Side-chain replacements in a minibinder against a bacterial DUF433 domain-containing protein

The starting design is a 94-residue helical minibinder that lays its third and fourth helices, and the loop between them, against a bacterial DUF433 domain-containing protein. All structures and outcomes described here are computed, and none comes from an experiment.

Target sequence: MAPPIGVVHSDPDILGGTPVFVGTRVPVKSLFDYLEGGDTLDEFLTQFPSVKREQAVAGLELARDTVLARARHPSGAAGMVSASG

Starting design: SLLERLIARLAVEEKNPKVSPEIRRHIRQARSYLRQVLAVLASPDRNSPAGRERFREYSRAAMKSAGKVVVDGPKDPELLQLVMMIDDVLVANQ

Structure prediction before any mutation:
Amino acid sequence: MAPPIGVVHSDPDILGGTPVFVGTRVPVKSLFDYLEGGDTLDEFLTQFPSVKREQAVAGLELARDTVLARARHPSGAAGMVSASG
Amino acid sequence: SLLERLIARLAVEEKNPKVSPEIRRHIRQARSYLRQVLAVLASPDRNSPAGRERFREYSRAAMKSAGKVVVDGPKDPELLQLVMMIDDVLVANQ
Repeated sequence: MAPPIGVVHSDPDILGGTPVFVGTRVPVKSLFDYLEGGDTLDEFLTQFPSVKREQAVAGLELARDTVLARARHPSGAAGMVSASG
Repeated sequence: SLLERLIARLAVEEKNPKVSPEIRRHIRQARSYLRQVLAVLASPDRNSPAGRERFREYSRAAMKSAGKVVVDGPKDPELLQLVMMIDDVLVANQ
């Protein structure tokens, strides 16, 4: 199944090309930093209200799939986040 | 101005002992490009085609470096929010 179009992307006019959630200026990495720091998904979404819950969940699912694929093929770099949609 | 606030906030972060040498380099680069944006804005030819192009080039370079600081540097939600706001303002003023 092809991944959903438009969950994350890079745009040179958004934080100099930093990967963000589509429709926002919120870095994708910030989701993981907040969760790793002990915040809940709800707390993250409250801090960054431009990110929809479905986008954050889709980002987590992409990360999950990338980790699983890397576990099966450990010599490869982590798969590219679907920035090109 | 907002740009001067970000420059000052980045100067504080440059002295943060938790910042790696790589991130400190990005802080210096971001501050340098932001000062160049201010210089273009103060220039009498700011509205010329060349002036607008320099504004865009320096703004993009500044936000590329600042993006690396807030994404790859120590977690700082307030600095992240400020960088996000400045980025939006800079794009709106192209």

From binder helix 3, R60 forms a salt bridge with target D13, M63 and K64 rest on target L15 and G16, and V71 lies against target P27 and K29, with a backbone hydrogen bond to the latter. Binder loop residue K75 meets target Y34 and D39. Along binder helix 4, P77, L80, Q81 and M84 cover a surface formed by target R25, V26, P27, Y34, Q47 and F48. Further along, binder D87 and D88 pair with target R25, and binder V91 touches target D13.

Step 1 combines M63F and D72G, and the predicted effect is a large loss of binding relative to the starting design. In helix 3, M63 rests on target L15, while D72 only grazes target K29. The variant cannot be placed reliably on the target. A rigid ring may fit poorly where flexible methionine sits, or glycine may loosen the helix.

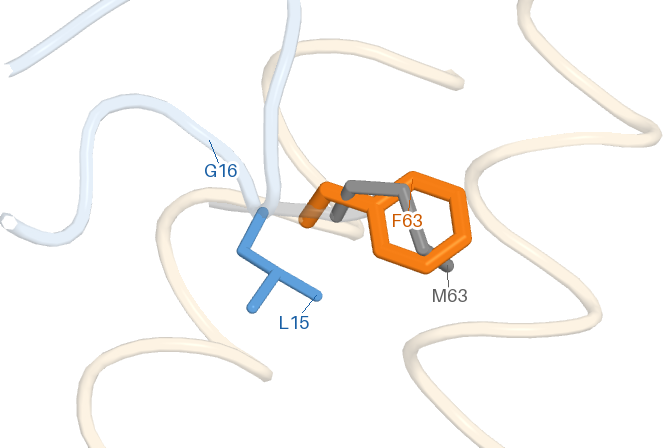
M63F beside target L15 and G16, with the old side chain in gray, the new one in orange and target residues in blue. Throughout, dashed lines are the polar contacts of just the one model drawn; the text goes by what most predictions agree on, which may be fewer bonds.

In step 2, V71W, L80F and Q94M appear to leave the modelled binder much worse at binding. Binder V71 and L80 both lean on target P27, whereas the terminal Q94 hardly reaches target D13. No dependable arrangement emerges, possibly because the space around target P27 cannot take aromatic bulk.

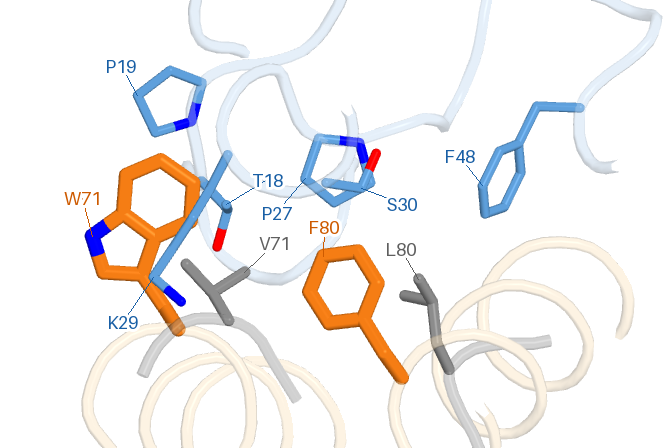
V71W and L80F near target P27, K29 and F48.

Step 3 introduces P77M, L80A and Q81A, and the result is a steep decline in predicted binding. The original helix 4 residues contact target Y34, P27, F48 and the backbone of Q47. The variant's placement is uncertain, but the alanines would be expected to give up both nonpolar packing and a hydrogen bond.

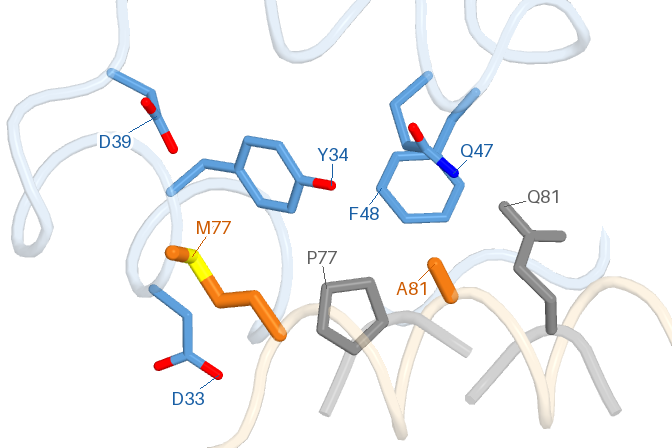
P77M and Q81A near target Y34, Q47 and F48.

When E78K and V91K are applied in step 4, binding is expected to weaken. Position 78 of helix 4 has no lasting target contact in either form. K91 stays against target D13 and adds a hydrogen bond to its backbone, but binder R60 loses its salt bridge there, and binder V71 loses its backbone bond to target K29. The new contacts apparently fail to offset such losses.

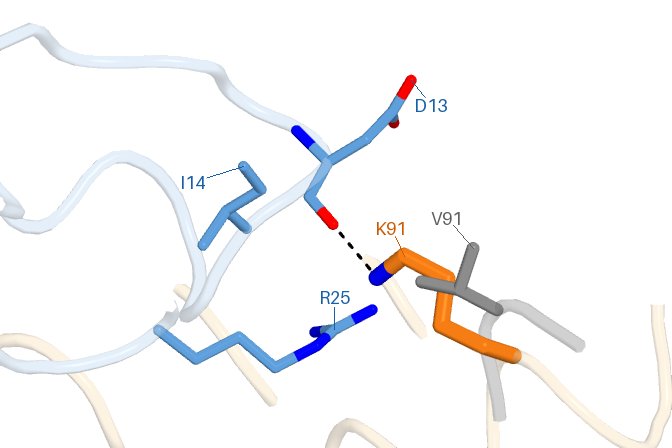
V91K beside target D13, I14 and R25.

What D72E, Q81R and D87S do to predicted binding in step 5 is reduce it sharply. Binder D87 sits against target I14 and L15, hydrogen-bonds to the L15 backbone and pairs with target R25. Serine cannot supply that charge, although with accompanying changes and no trustworthy model of the complex, the cause stays open.

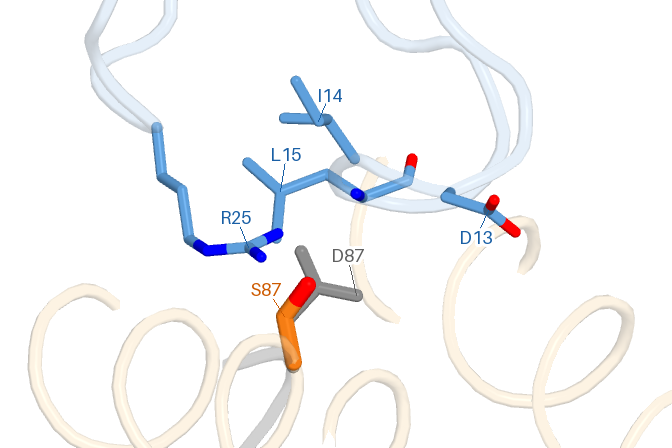
D87S, laid onto the earlier design's pose, near target I14, L15 and R25.

In step 6, M84I and D88E appear to make the modelled binder better at binding. In helix 4, I84 keeps methionine's contacts with target R25 and V26 but not F48, and E88 stays against target R25 without the former salt bridge. The contacts alone do not explain the gain. Both replacements are carried forward in the best design so far.

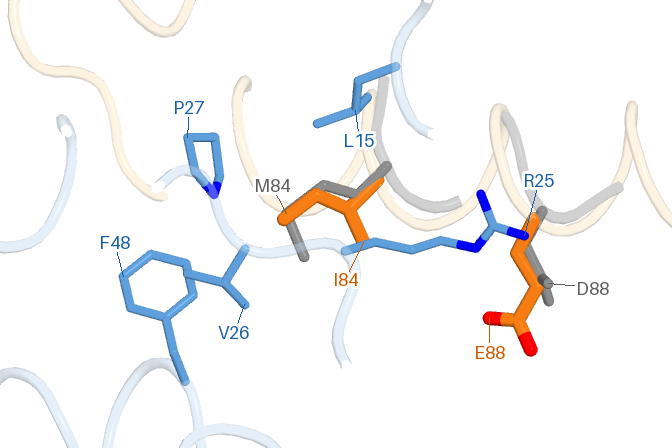
M84I and D88E near target R25, V26 and F48.

Adding K75R, D87R and E88H in step 7 brings a large decline in computed binding, and no clear binding mode remains. K75R preserves the charge facing target D39, but the other replacements remove the acidic groups beside target R25. An arginine at binder position 87 would plausibly repel that residue.

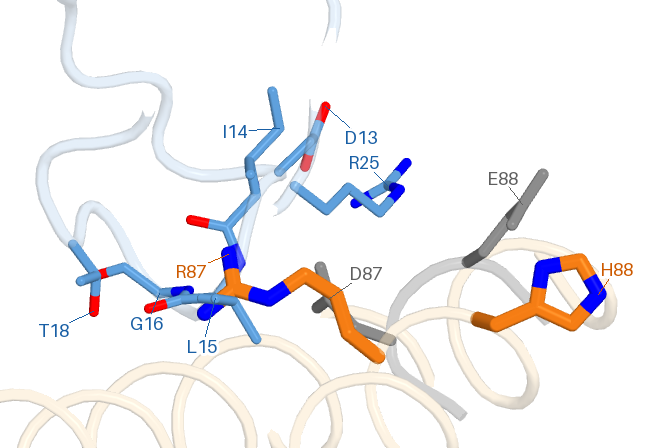
D87R and E88H, laid onto the earlier design's pose, near target L15 and R25.

With P77W and V83L in step 8, predicted binding stays about the same. In helix 4, W77 keeps proline's contacts with target Y34 and Q47 and also reaches F48, while L83 settles against target L15, which valine only brushes. The extra packing brings no evident benefit, and neither replacement is kept.

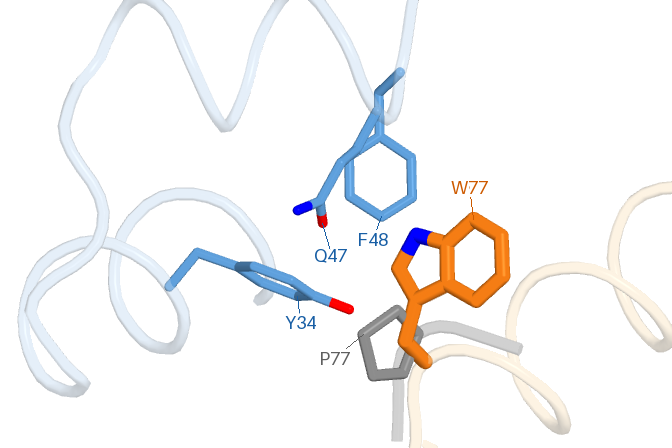
P77W beside target Y34, Q47 and F48.

The computed effect of D72H and K75Y in step 9 is to reduce binding. In the best design so far, binder D72 forms a salt bridge with target K29, which H72 abandons. Y75 spreads over target D33, Y34 and G37, trading the salt bridge with target D39 for a hydrogen bond. Binder V70 also takes over from V71 at target P27, so lost charge pairs and a shifted helix may both contribute.

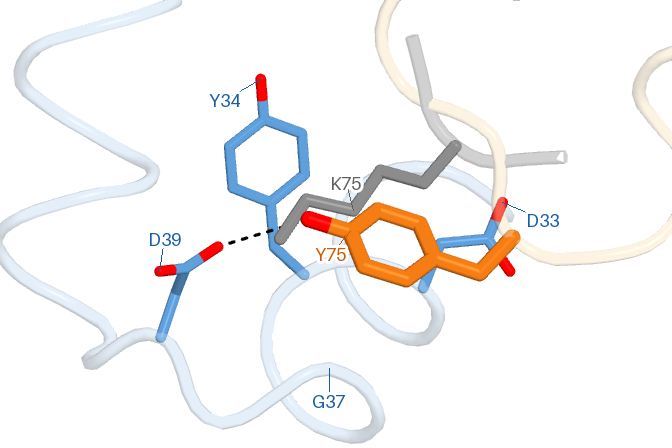
K75Y near target D33, Y34, G37 and D39.

In step 10, M63W, K75H and V91R appear to leave the binder far weaker in the prediction. The replaced residues span the site, touching target L15, Y34, D39 and D13. The variant finds no convincing position, so crowding at target L15 is only one possible cause.

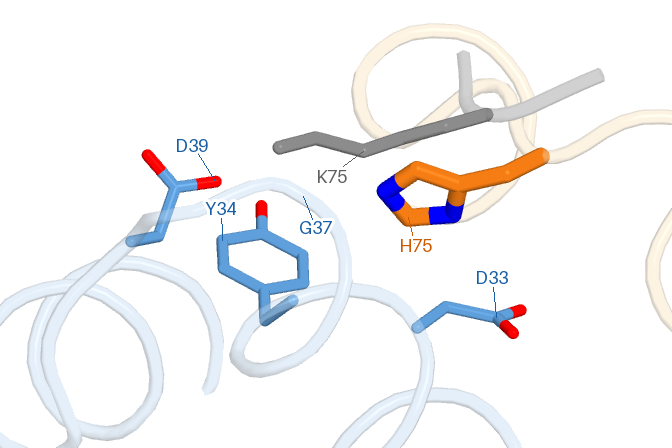
K75H near target D33, Y34, G37 and D39.

Step 11 introduces V71L, E88R and Q94M, and predicted binding falls steeply. L71 retains valine's contacts and adds target T18, R88 still lies against target R25, and M94 makes no lasting contact. Elsewhere, binder M63 leaves target L15 and binder D87 leaves target I14. Like charges at target R25 may be unsettling this end of the interface.

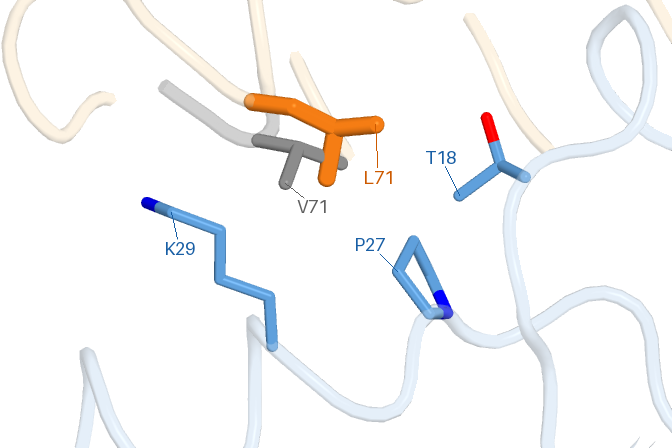
V71L beside target T18, P27 and K29.

When P77Q and V91E are applied in step 12, binding is expected to weaken greatly. Q77 merely skims target Y34 and D39, where proline sits firmly on target Y34 and Q47. E91 leaves target D13 for a salt bridge with R25, while binder Q81 and I84 lose target F48 and V26, respectively. The new charge pair seems a poor exchange for that packing along helix 4.

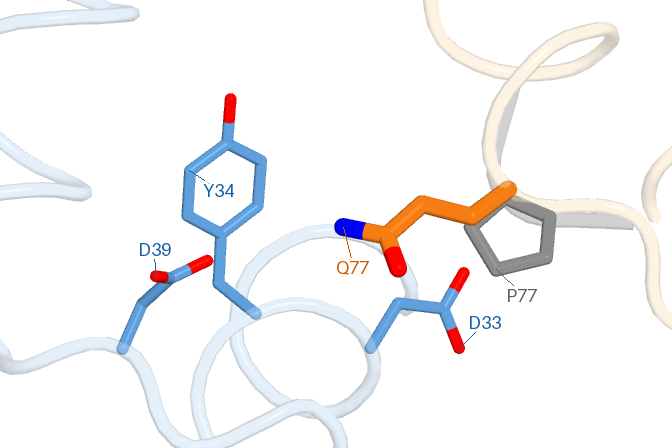
P77Q near target D33, Y34 and D39, with the old binder laid onto the new pose.

What Q81H and V91A do to predicted binding in step 13 is improve it. Like glutamine, H81 hydrogen-bonds to the backbone of target Q47 and rests on F48. A91 withdraws from target D13, and binder R60 gains contact with target P12. A ring may suit target F48, or a smaller side chain may ease the fit near the target loop. Both replacements are carried forward.

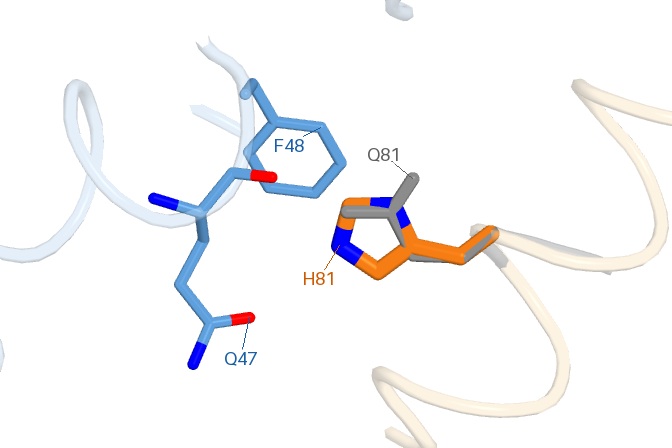
Q81H beside target Q47 and F48.

In step 14, K64Y and H81Y appear to leave the modelled binder no better or worse. Y64 touches target G16 as lysine does, and Y81 lies against target Q47 and F48 without histidine's hydrogen bond. Binder L80 moves from target P27 and F48 to S30, and binder K75 pairs with target E36. Gains and losses may cancel, and the variant is set aside.

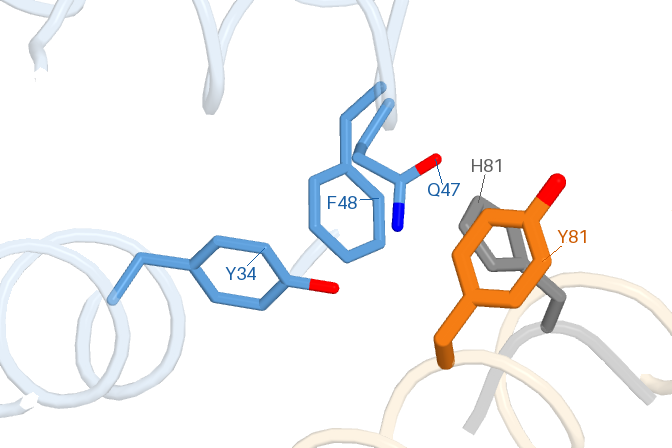
H81Y near target Y34, Q47 and F48.

Introducing M63V, K75Y and D76Y in step 15 gives a large drop in computed binding. Beforehand, M63 covers target L15, while loop residues K75 and D76 lie against target D33 and at the edge of Y34. Valine may be too short to reach target L15, but the modelled complex is too uncertain to tell.

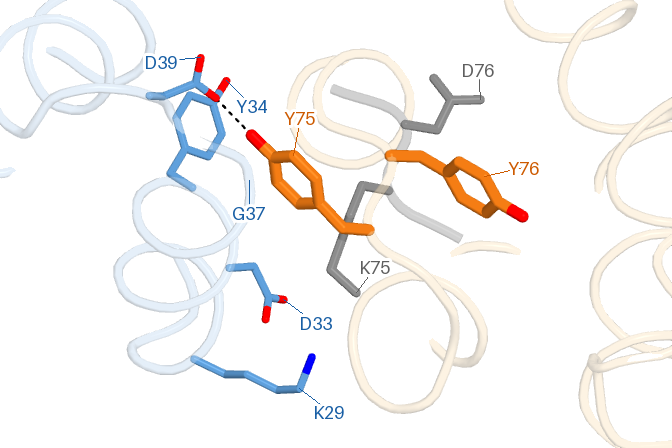
K75Y and D76Y near target D33, Y34 and D39.

With D87E and A91G in step 16, the hold on the target is predicted to weaken severely, leaving no reliable placement. Glutamate keeps the charge, but its extra length may prevent it from engaging target R25 and the L15 backbone together. A91 scarcely meets target R25, so glycine might instead act by destabilizing helix 4.

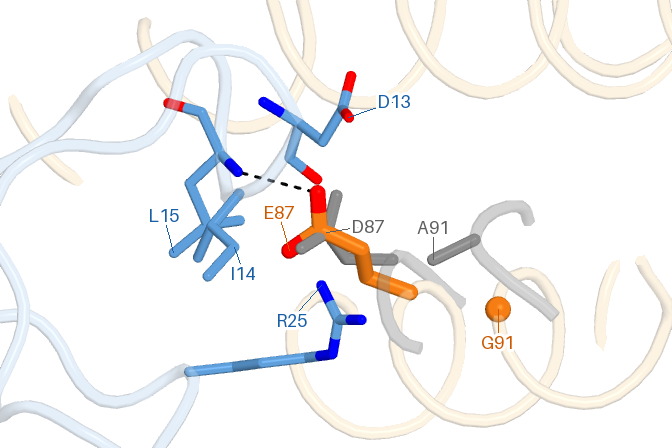
D87E and A91G near target D13, I14, L15 and R25.

The predicted effect of G67D and I84V in step 17 is to reduce binding greatly. G67 in helix 3 lies just within reach of target T18, and I84 now contacts target R25, V26 and F48. With no settled complex to inspect, a charge forced into a tight gap and reduced nonpolar packing are both plausible causes.

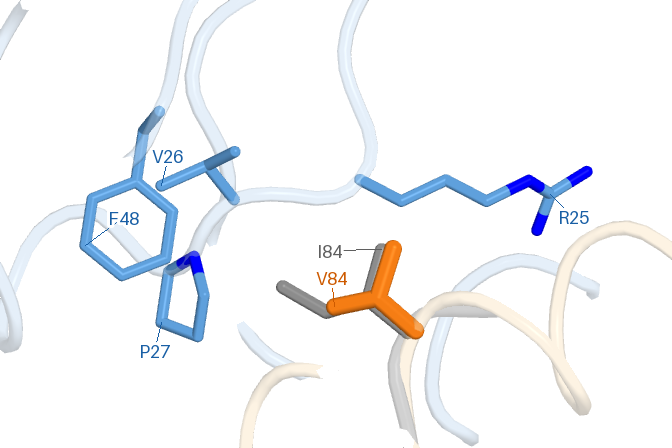
I84V, laid onto the earlier design's pose, near target R25, V26 and F48.

In step 18, Y33H, S65P and K75M appear to leave the modelled binder better at binding. M75 keeps lysine's contact with target D33 and adds Y34, whose ring may suit a nonpolar chain, while binder R60 and P77 lose target P12 and Y34, respectively. Positions 33 in helix 2 and 65 in helix 3 make no lasting target contact but could alter the binder's shape, so methionine cannot take sole credit. All three replacements are kept.

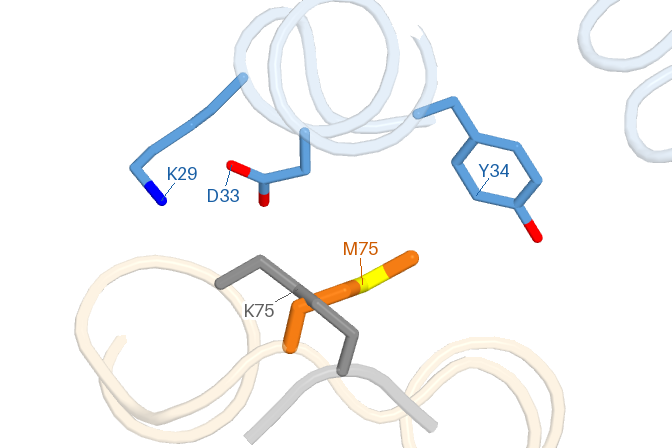
K75M near target K29, D33 and Y34.

The best design overall carries Y33H, S65P, K75M, Q81H, M84I, D88E and V91A. It is predicted to bind far better than the starting design, with a confidently modelled interface.

Final design: SLLERLIARLAVEEKNPKVSPEIRRHIRQARSHLRQVLAVLASPDRNSPAGRERFREYSRAAMKPAGKVVVDGPMDPELLHLVIMIDEVLAANQ

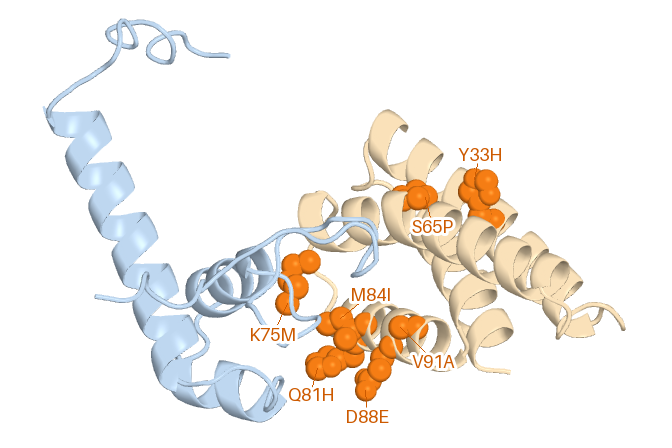
The whole final complex, with the target in pale blue, the binder in pale orange and side chains that differ from the start as orange spheres.

Against this target, the predictions favor medium-sized nonpolar side chains across the interface: binder M63 on target L15, V71 on target P27 and K29, M75 on target D33 and Y34, L80 on target P27 and F48, and I84 on target R25 and F48. Charged residues secure one end, with binder R60 pairing with target D13, and binder D87 engaging target R25 and the L15 backbone. A ring at binder position 81, facing target Q47 and F48, and alanine at position 91 also fit well.

The predictions disfavor variants that replace binder D87 or M63, put aromatic rings at binder positions 71, 75 or 80, place a positive charge opposite target R25, or carry a long charged side chain at binder position 91. Because every step changes several residues, these preferences are inferences, and added contacts alone do not ensure better predicted binding.